Researcher: The target is the Holliday junction resolvase from Rudiviridae: MKNFRASGKYYEYKALDFLKQNGFFALRIPVSGTGKQPLPDIIAVRENTIYPIEVKSTSKNRIVIDDFQINKLFEFCKILSFCNCKPAILVFFKKYKNVILQEVYRNERTEIYFKK

The starting nanobody, numbered sequentially, is: QVQLVESGGGVVQPGRSLRLSCAASGSTSSISLLGWYRQAPGKQRELVASIYTRSGRTNYADSVKGRFTISRDNSKNTMYLQMNSLKPEDTAVYYCYAESKYLDYRGSPVMEFYWGQGTQVTVSS

Here is the predicted structure of the unmutated complex.
């Protein structure tokens, strides 16, 4: 049993279900955080857009995503250079019971807010 | 925040029509996509119809094409689903769905997702 060590894994599965219920075709990429390769937590597709997604959860109304995590999404999109690929962060704001999908345009440290 | 309230569900005979309504309230100016999903018992929720608020482009599930029409009024507050030639297979809970898209302080898109409570449509065979 690894429930506490796997809490981020729990939100990855929640994100997968959430995305599928909201009209995305989505796959979770296991072991994305254990290697050096720029693998997102989830790859999701809707319409003609591919979203490499990092999944985050917080009990606050804001979260900061380090540039290293953002960079791996941009690196992943380089493999899909002939596709419409949009790096994104899916954030569970736990205390507000809200989920947002934030596209990221710049490869830099990013702060994400709920209701800002 | 966006709140969605469906109405217009009911029990009808095959071949008849129903019109579902979805009233949206709250921060409705950022709604970029409106739609209807349905879920029959024991099945996964499926898209029925959607409409983009800016372009007016619509999308329909193959099973309802030619029978169902999604529309919205000019106020942006109400969306409709006209369901004609109803079949027993259309029996489901119908959910109003909204996607809000706005720009954050950096100019990057943010998507938020909203669901109504659902309204039952039953087509008795």
């Amino acid at each position: 049993m690894k429930n506490f060590r796997a809490s981020g894994k729990y939100y990855e599965y929640k994100a997968l279900d959430f995305l599928k219920q909201n009209g995305f075709f989505a796959l979770r990429i296991p072991v994305s955080g254990t290697g050096k390769q720029p693998l997102p937590d989830i790859i999701a597709v809707r319409e003609n857009t591919i979203y490499p997604i990092e999944v985050k959860s917080t009990s606050k109304n804001r979260i900061v995503i380090d540039d290293f995590q953002i960079n791996k999404l941009f690196e992943f999109c380089k493999i899909l250079s002939f596709c419409n690929c949009k790096p994104a962060i899916l954030v569970f704001f736990k205390k507000y019971k809200n989920v947002i999908l934030q596209e990221v345009y710049r490869n830099e440290r990013t702060e994400i807010y709920f209701k800002k | 925040q966006v709140q969605l309230v469906e109405s217009g569900g009911g029990v009808v005979q095959p071949g008849r029509s129903l019109r579902l309504s979805c009233a949206a309230s709250g921060s409705t100016s950022s709604i970029s996509l409106l739609g209807w999903y349905r879920q029959a018992p024991g099945k996964q929720r499926e898209l029925v119809a959607s409409i983009y608020t800016r372009s007016g482009r619509t999308n329909y599930a193959d099973s309802v094409k030619g029978r169902f029409t999604i529309s919205r009024d000019n106020s942006k507050n109400t969306m409709y689903l006209q369901m004609n030639s109803l079949k027993p297979e259309d029996t489901a809970v119908y959910y109003c769905y909204a996607e809000s898209k706005y720009l954050d302080y950096r100019g990057s898109p943010v998507m938020e997702f909203y669901w109504g409570q659902g309204t039952q449509v039953t087509v008795s065979s």

Modeller: The structures and binding effects here may be plausible, but all are computed rather than measured.

Researcher: What does R106→S do in the binder's CDR3?

Modeller: It is a poorer predicted binder, so the starting design remains the baseline. The arginine forms a salt bridge with target E108, although it also lies near the target's own positive R106. With serine there is no reliable model of the complex, so blaming the lost bridge is only a guess.

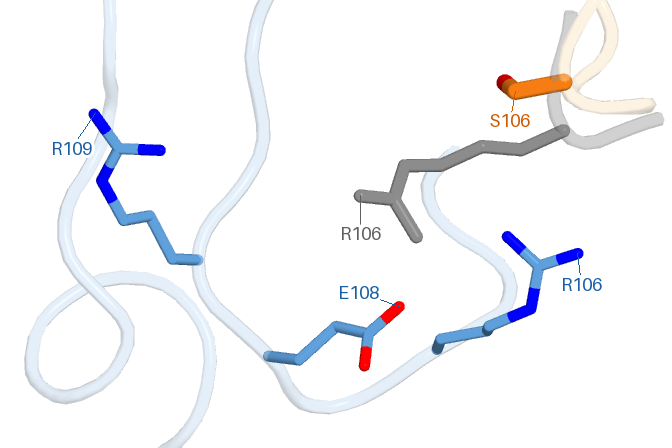
R106→S beside target R106, E108 and R109, with the old side chain gray, the new one orange and target residues blue. In every panel, a dashed line is a polar contact in that particular model; the discussion ignores those that don't recur across predictions.

Researcher: And Y97→K, at the base of CDR3?

Modeller: Predicted binding is greatly improved, and this becomes the baseline. The tyrosine only grazes target N22 and R46. Lysine lies against N22, in a helix, and hydrogen-bonds to its backbone. Its long, flexible chain apparently reaches a partner the ring cannot, which seems to outweigh having the positive R46 nearby.

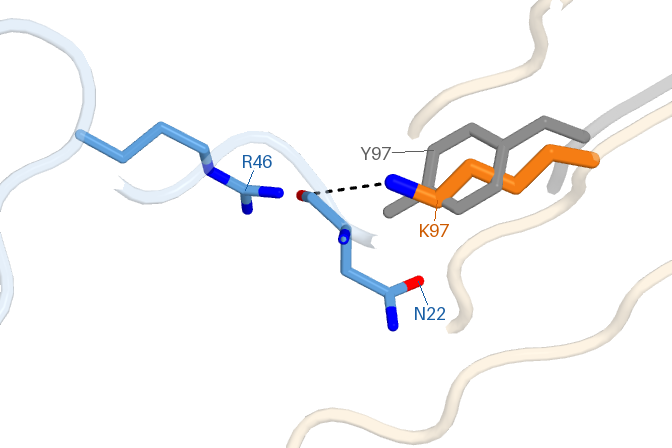
Y97→K with target N22 and R46.

Researcher: What about Y52→N/F113→I?

Modeller: That variant comes out far behind in the prediction. In the baseline, Y52 in CDR2 rests on target E47 and hydrogen-bonds to it, while F113 in CDR3 sits against target F18, N22, F24 and L101. Isoleucine may fill that largely hydrophobic patch poorly, but the variant's placement is uncertain and the two mutations cannot be separated.

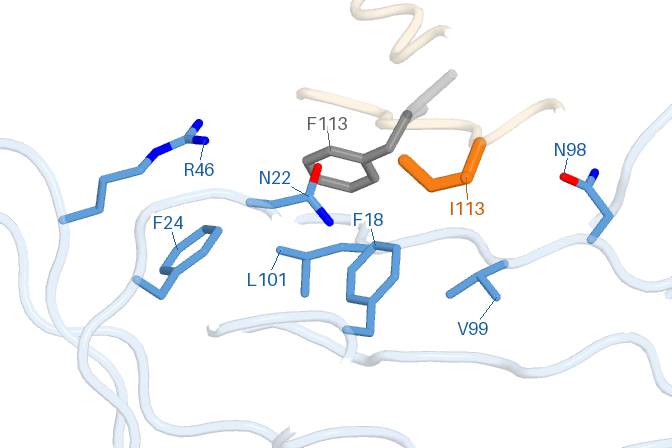
F113→I with target F18, N22, F24 and L101.

Researcher: How does S30→D/K97→Y/D104→S fare?

Modeller: It is predicted to bind much worse. Binder position 30, in CDR1, has no lasting contact either way. Restoring tyrosine at 97 gives up the bond to target N22, and serine at 104 in CDR3 loses the aspartate's hydrogen bond to target Q102. Binder R57 also loses its salt bridge with target E47. Given the earlier single mutation, the reversion at 97 probably accounts for some of the drop.

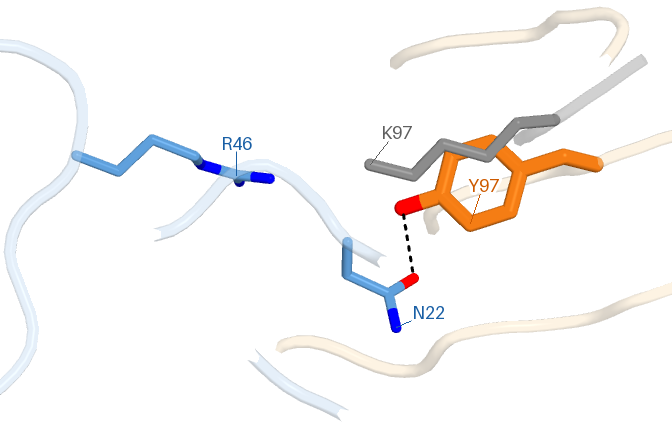
K97→Y with target N22 and R46.

Researcher: What happens with Y52→D/Y102→F?

Modeller: Predicted binding is essentially unchanged, and the baseline stays. Aspartate at 52 gives up the contact with target E47, and phenylalanine at 102 in CDR3 no longer rests on target K115. Meanwhile, binder R106 gains a backbone hydrogen bond to target R106 and a salt bridge with E108. Either those gains compensate or the tyrosine contacts contribute little.

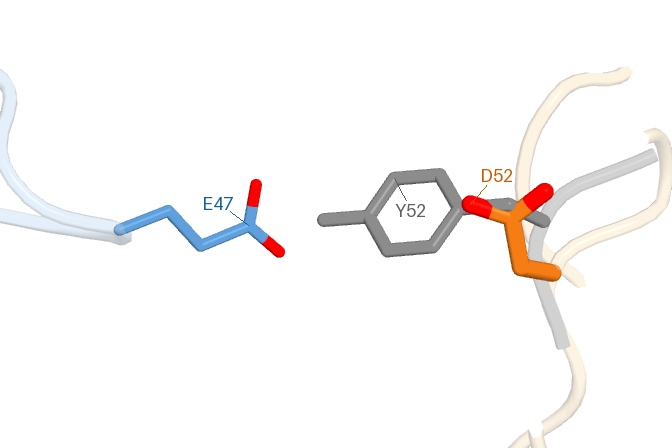
Y52→D with target E47.

Researcher: And Y52→R/M111→I?

Modeller: The pair is computed to be favorable, and both carry forward. Arginine at 52 makes a salt bridge with target E47, a natural match for that acidic loop residue, despite the nearby R46. Isoleucine at 111 in CDR3 loses the methionine's contact with target Y51 but keeps both the packing and the backbone pairing with target L101. Its branched side chain suits a strand-like shape, though either mutation could be behind the gain.

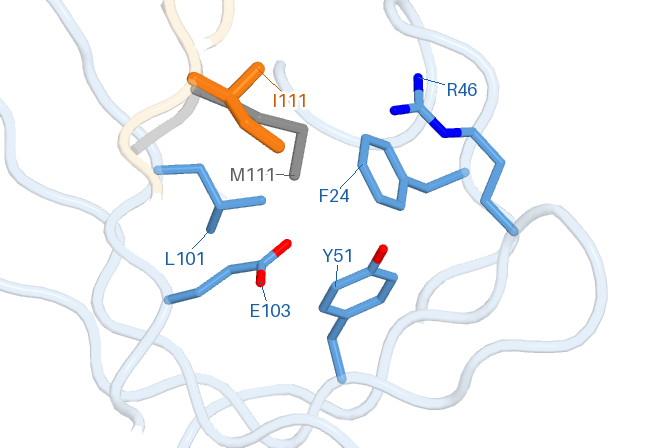
M111→I with target Y51, L101 and E103.

Researcher: What does R52→P/Y105→H give?

Modeller: Predicted binding is reduced. Proline cannot maintain the salt bridge with target E47, whereas histidine at 105 in CDR3 still lies against target Y113, as the tyrosine does. Framework W115 of the binder also loses its hold on target N22. The lost contacts make proline the likelier cause, but it is not isolated.

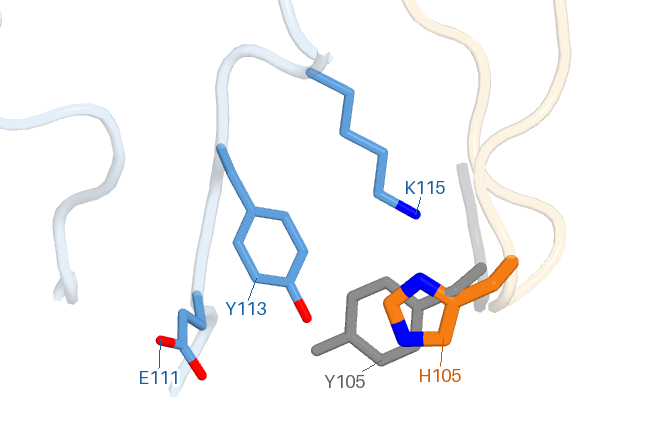
Y105→H with target E111, Y113 and K115.

Researcher: How about P109→S alone, in CDR3?

Modeller: It comes out behind in the prediction. The proline rests on target E103 and Y105, and its backbone hydrogen-bonds to Q102 and E103. Serine keeps the E103 contacts but loses those with Q102 and Y105. In this setting, the rigid ring may help hold the loop against the target's strand.

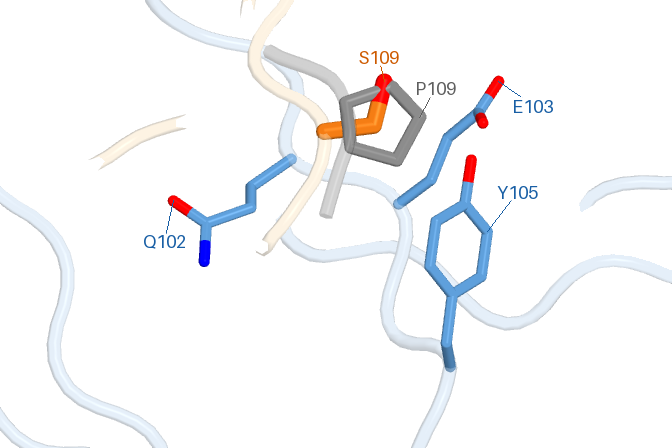
P109→S with target Q102, E103 and Y105.

Researcher: And R106→Y/P109→R/F113→I?

Modeller: This is a far poorer predicted binder. It replaces the arginine that pairs with target E108, the proline lying on target E103 and Y105, and the phenylalanine on the hydrophobic patch. No trustworthy arrangement emerges, so the new contacts are unknown. F113→I is common to both variants that have altered that patch, which makes it a suspect.

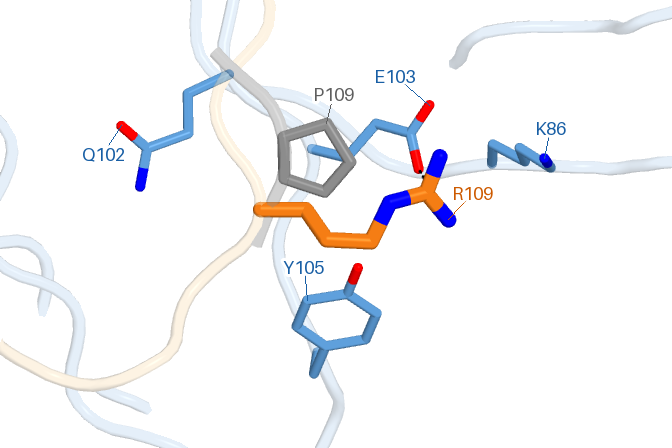
P109→R with target Q102, E103 and Y105.

Researcher: What is the result for R52→Q/R57→I/S108→A?

Modeller: The variant is predicted to bind worse. Neutral glutamine at 52 only brushes target E47, and position 57, also in CDR2, has no stable contact before or after. Alanine at 108 in CDR3 gains packing and a backbone hydrogen bond with target Y105, which the serine hardly reaches. However, binder K101 loses its salt bridge with target E103, so two lost charge pairs may outweigh that gain.

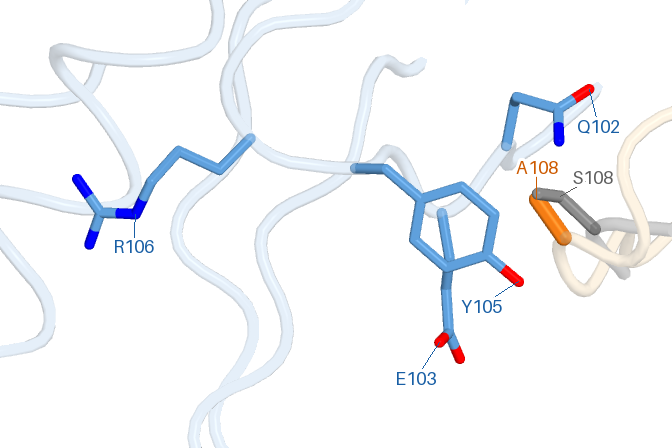
S108→A with target Q102, E103, Y105 and R106.

Researcher: And L33→E/Y105→N/P109→T?

Modeller: Predicted binding is sharply reduced. Leucine 33 in CDR1 scarcely meets the target, but glutamate there puts a negative charge near target E47. Asparagine at 105 loses the contact with target Y113. Threonine at 109 keeps the pairing with target E103 and hydrogen-bonds to target Y105, but drops the bond to Q102. Binder K101 again loses its bridge. Repulsion and lost contacts could both contribute.

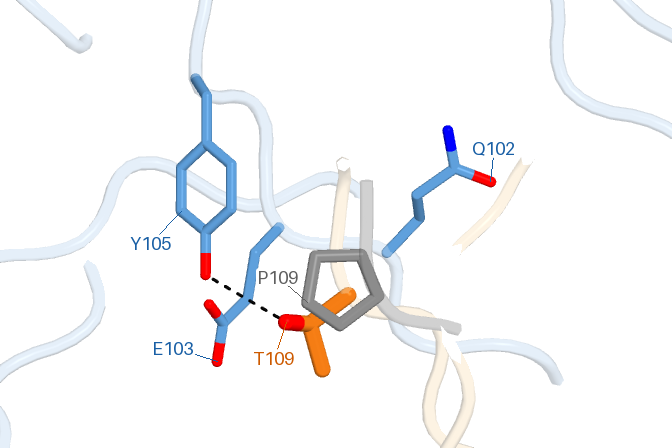
P109→T with target Q102, E103 and Y105.

Researcher: What about R52→K/S108→N/I111→Y?

Modeller: The combination is computed to be unfavorable. Lysine preserves the bridge to target E47. Asparagine lies against target Q102 and E103 and hydrogen-bonds to the backbone of target Y105. Tyrosine keeps the L101 pairing and adds a hydrogen bond to E103. Those local contacts do not explain the decline. One possibility is that the tyrosine competes for E103, since binder K101 loses its bridge there. The backbone bond from binder R106 to target R106 also goes.

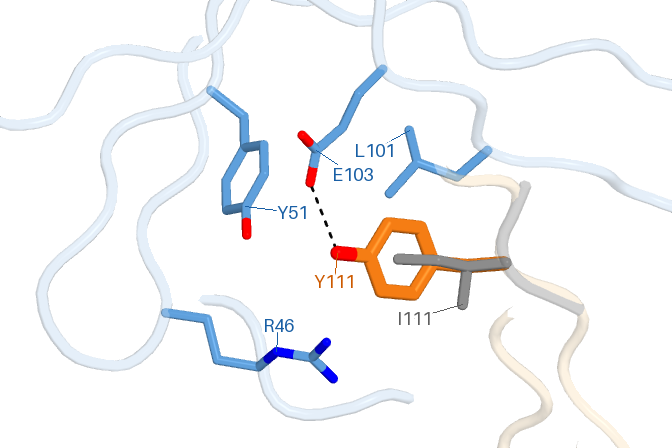
I111→Y with target R46, Y51, L101 and E103.

Researcher: How does D104→S/Y105→S/I111→L compare?

Modeller: It is a poorer predicted binder. The two serines give up the hydrogen bond to target Q102 and the packing on target Y113, while leucine meets target L101 much as isoleucine does. New hydrogen bonds appear elsewhere, but the bridge from binder K101 to target E103 is lost. Shortening the two side chains looks more costly than the swap at 111, although that is an inference.

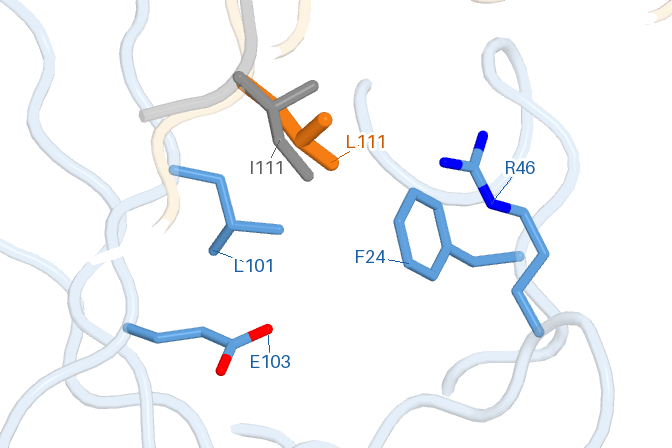
I111→L with target F24, R46, L101 and E103.

Researcher: And G107→Y/P109→L, both in CDR3?

Modeller: That variant falls far behind in the prediction. Tyrosine at 107 makes hardly more contact than glycine. Leucine at 109 keeps the contacts with target E103 and Y105 but loses the bond to Q102. Binder K101 loses its bridge and binder R106 its backbone bond. Glycine and proline both have unusual backbone preferences, so replacing them together may distort the loop.

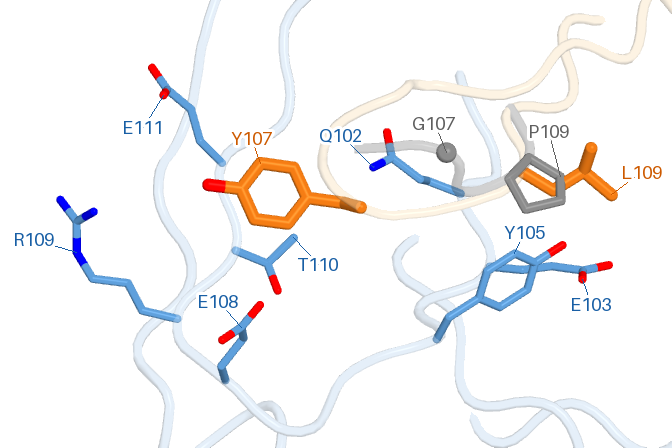
G107→Y/P109→L with target Q102, E103, Y105 and E108.

Researcher: What does F113→Y do by itself?

Modeller: It is predicted to bind far worse, with no dependable position on the target. The only addition is a hydroxyl, on a ring that sits against target F18, N22, F24 and L101. The patch may lack room for it or a partner to bond with it. This is the most direct evidence that the position is selective.

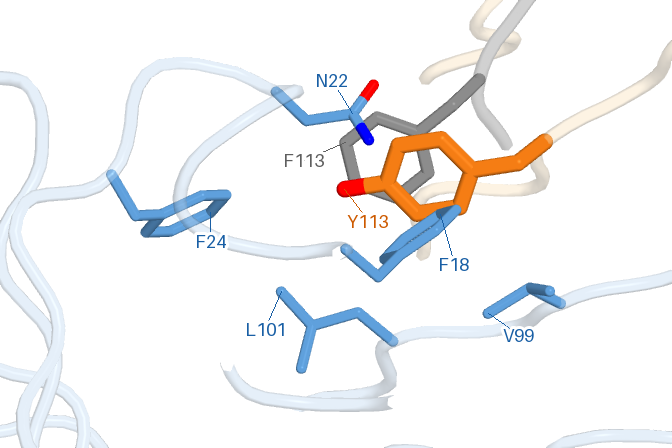
F113→Y with target F18, N22, F24 and L101.

Researcher: And R106→S/S108→N/P109→S?

Modeller: Predicted binding is improved, and all three enter the baseline. Serine at 106 gives up the bridge to target E108 but keeps the backbone bond to target R106, without the neighboring like charges. Asparagine at 108 goes from the serine's glancing contact to packing on target Q102 and V104, with hydrogen bonds to target T110 and the backbone of target Y105. Serine at 109 keeps the E103 pairing and both rests on and hydrogen-bonds to target Y105.

Each mutation appears in an earlier variant that is predicted to bind worse, the two serines singly. The benefit therefore seems to depend on context, perhaps because the serines let the loop settle around the asparagine.

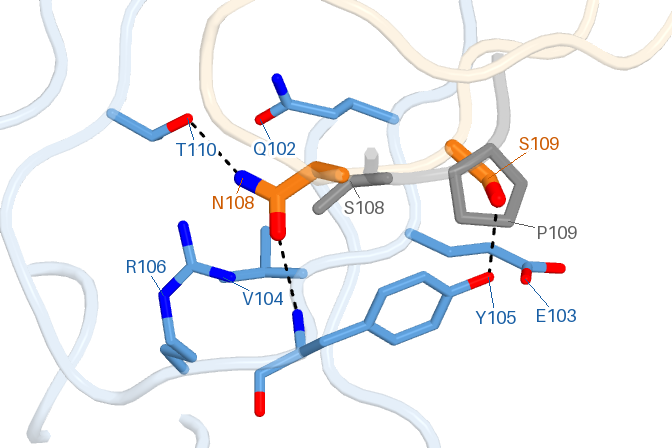
S108→N/P109→S with target Q102, E103, V104, Y105 and T110.

Researcher: What about L33→A/G107→S/I111→P?

Modeller: It is computed to be strongly unfavorable, and the complex cannot be modelled with confidence. Binder L33 and G107 have only marginal contacts, whereas I111 packs against target L101 and E103 and pairs with the L101 backbone. Proline has no backbone NH and could break that pairing, though the other mutations may also matter.

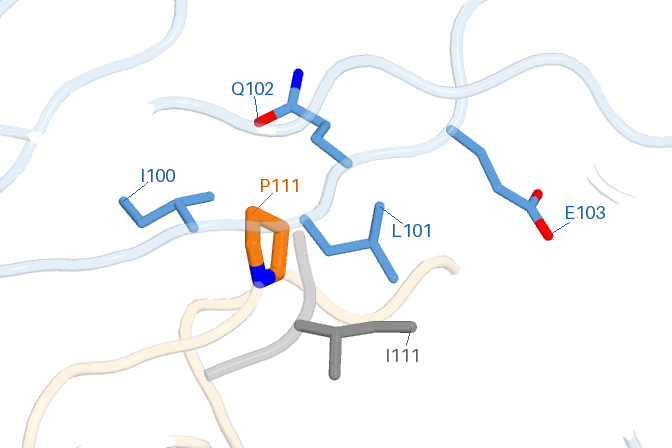
I111→P with target I100, L101, Q102 and E103.

Researcher: Which design is best overall?

Modeller: The one carrying Y52→R/Y97→K/R106→S/S108→N/P109→S/M111→I, which has a confidently modelled interface and is predicted to bind far better than the start: QVQLVESGGGVVQPGRSLRLSCAASGSTSSISLLGWYRQAPGKQRELVASIRTRSGRTNYADSVKGRFTISRDNSKNTMYLQMNSLKPEDTAVYYCKAESKYLDYSGNSVIEFYWGQGTQVTVSS

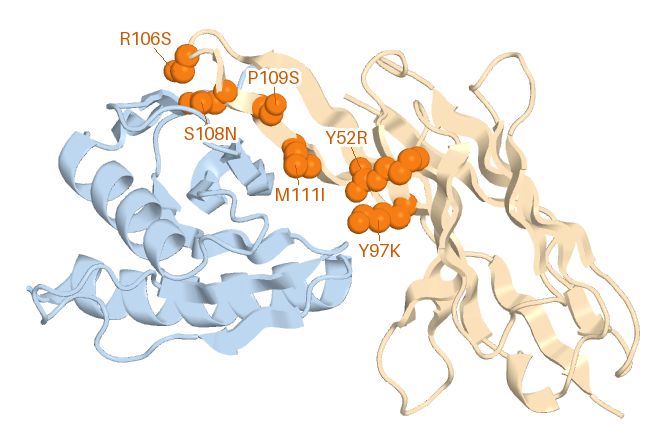
The whole final complex, with the target pale blue, the binder pale orange and side chains that differ from the start as orange spheres.

Researcher: What does this target want from a binder?

Modeller: The predictions favor a CDR3 running along the target strand from I100 to E103, with backbone pairing from binder positions 109 and 111 and an aliphatic side chain such as isoleucine at 111. They favor phenylalanine at binder 113 for the patch around target F18 and L101, and lysine at 97 to reach target N22. Serine, asparagine and serine at binder 106, 108 and 109 are favored as a set, against the target stretch around Y105.

Around that core, the best model pairs binder R52 with target E47, E99 with target R46, K101 with target E103, and D104 with target Q102. Several variants with reduced predicted binding lose the K101 bridge, so it looks worth preserving.

The predictions argue against tyrosine at 113. Less directly, because they come with other mutations, they disfavor isoleucine at 113, proline at 111, glutamate at 33 and bulky replacements at 107 and 109.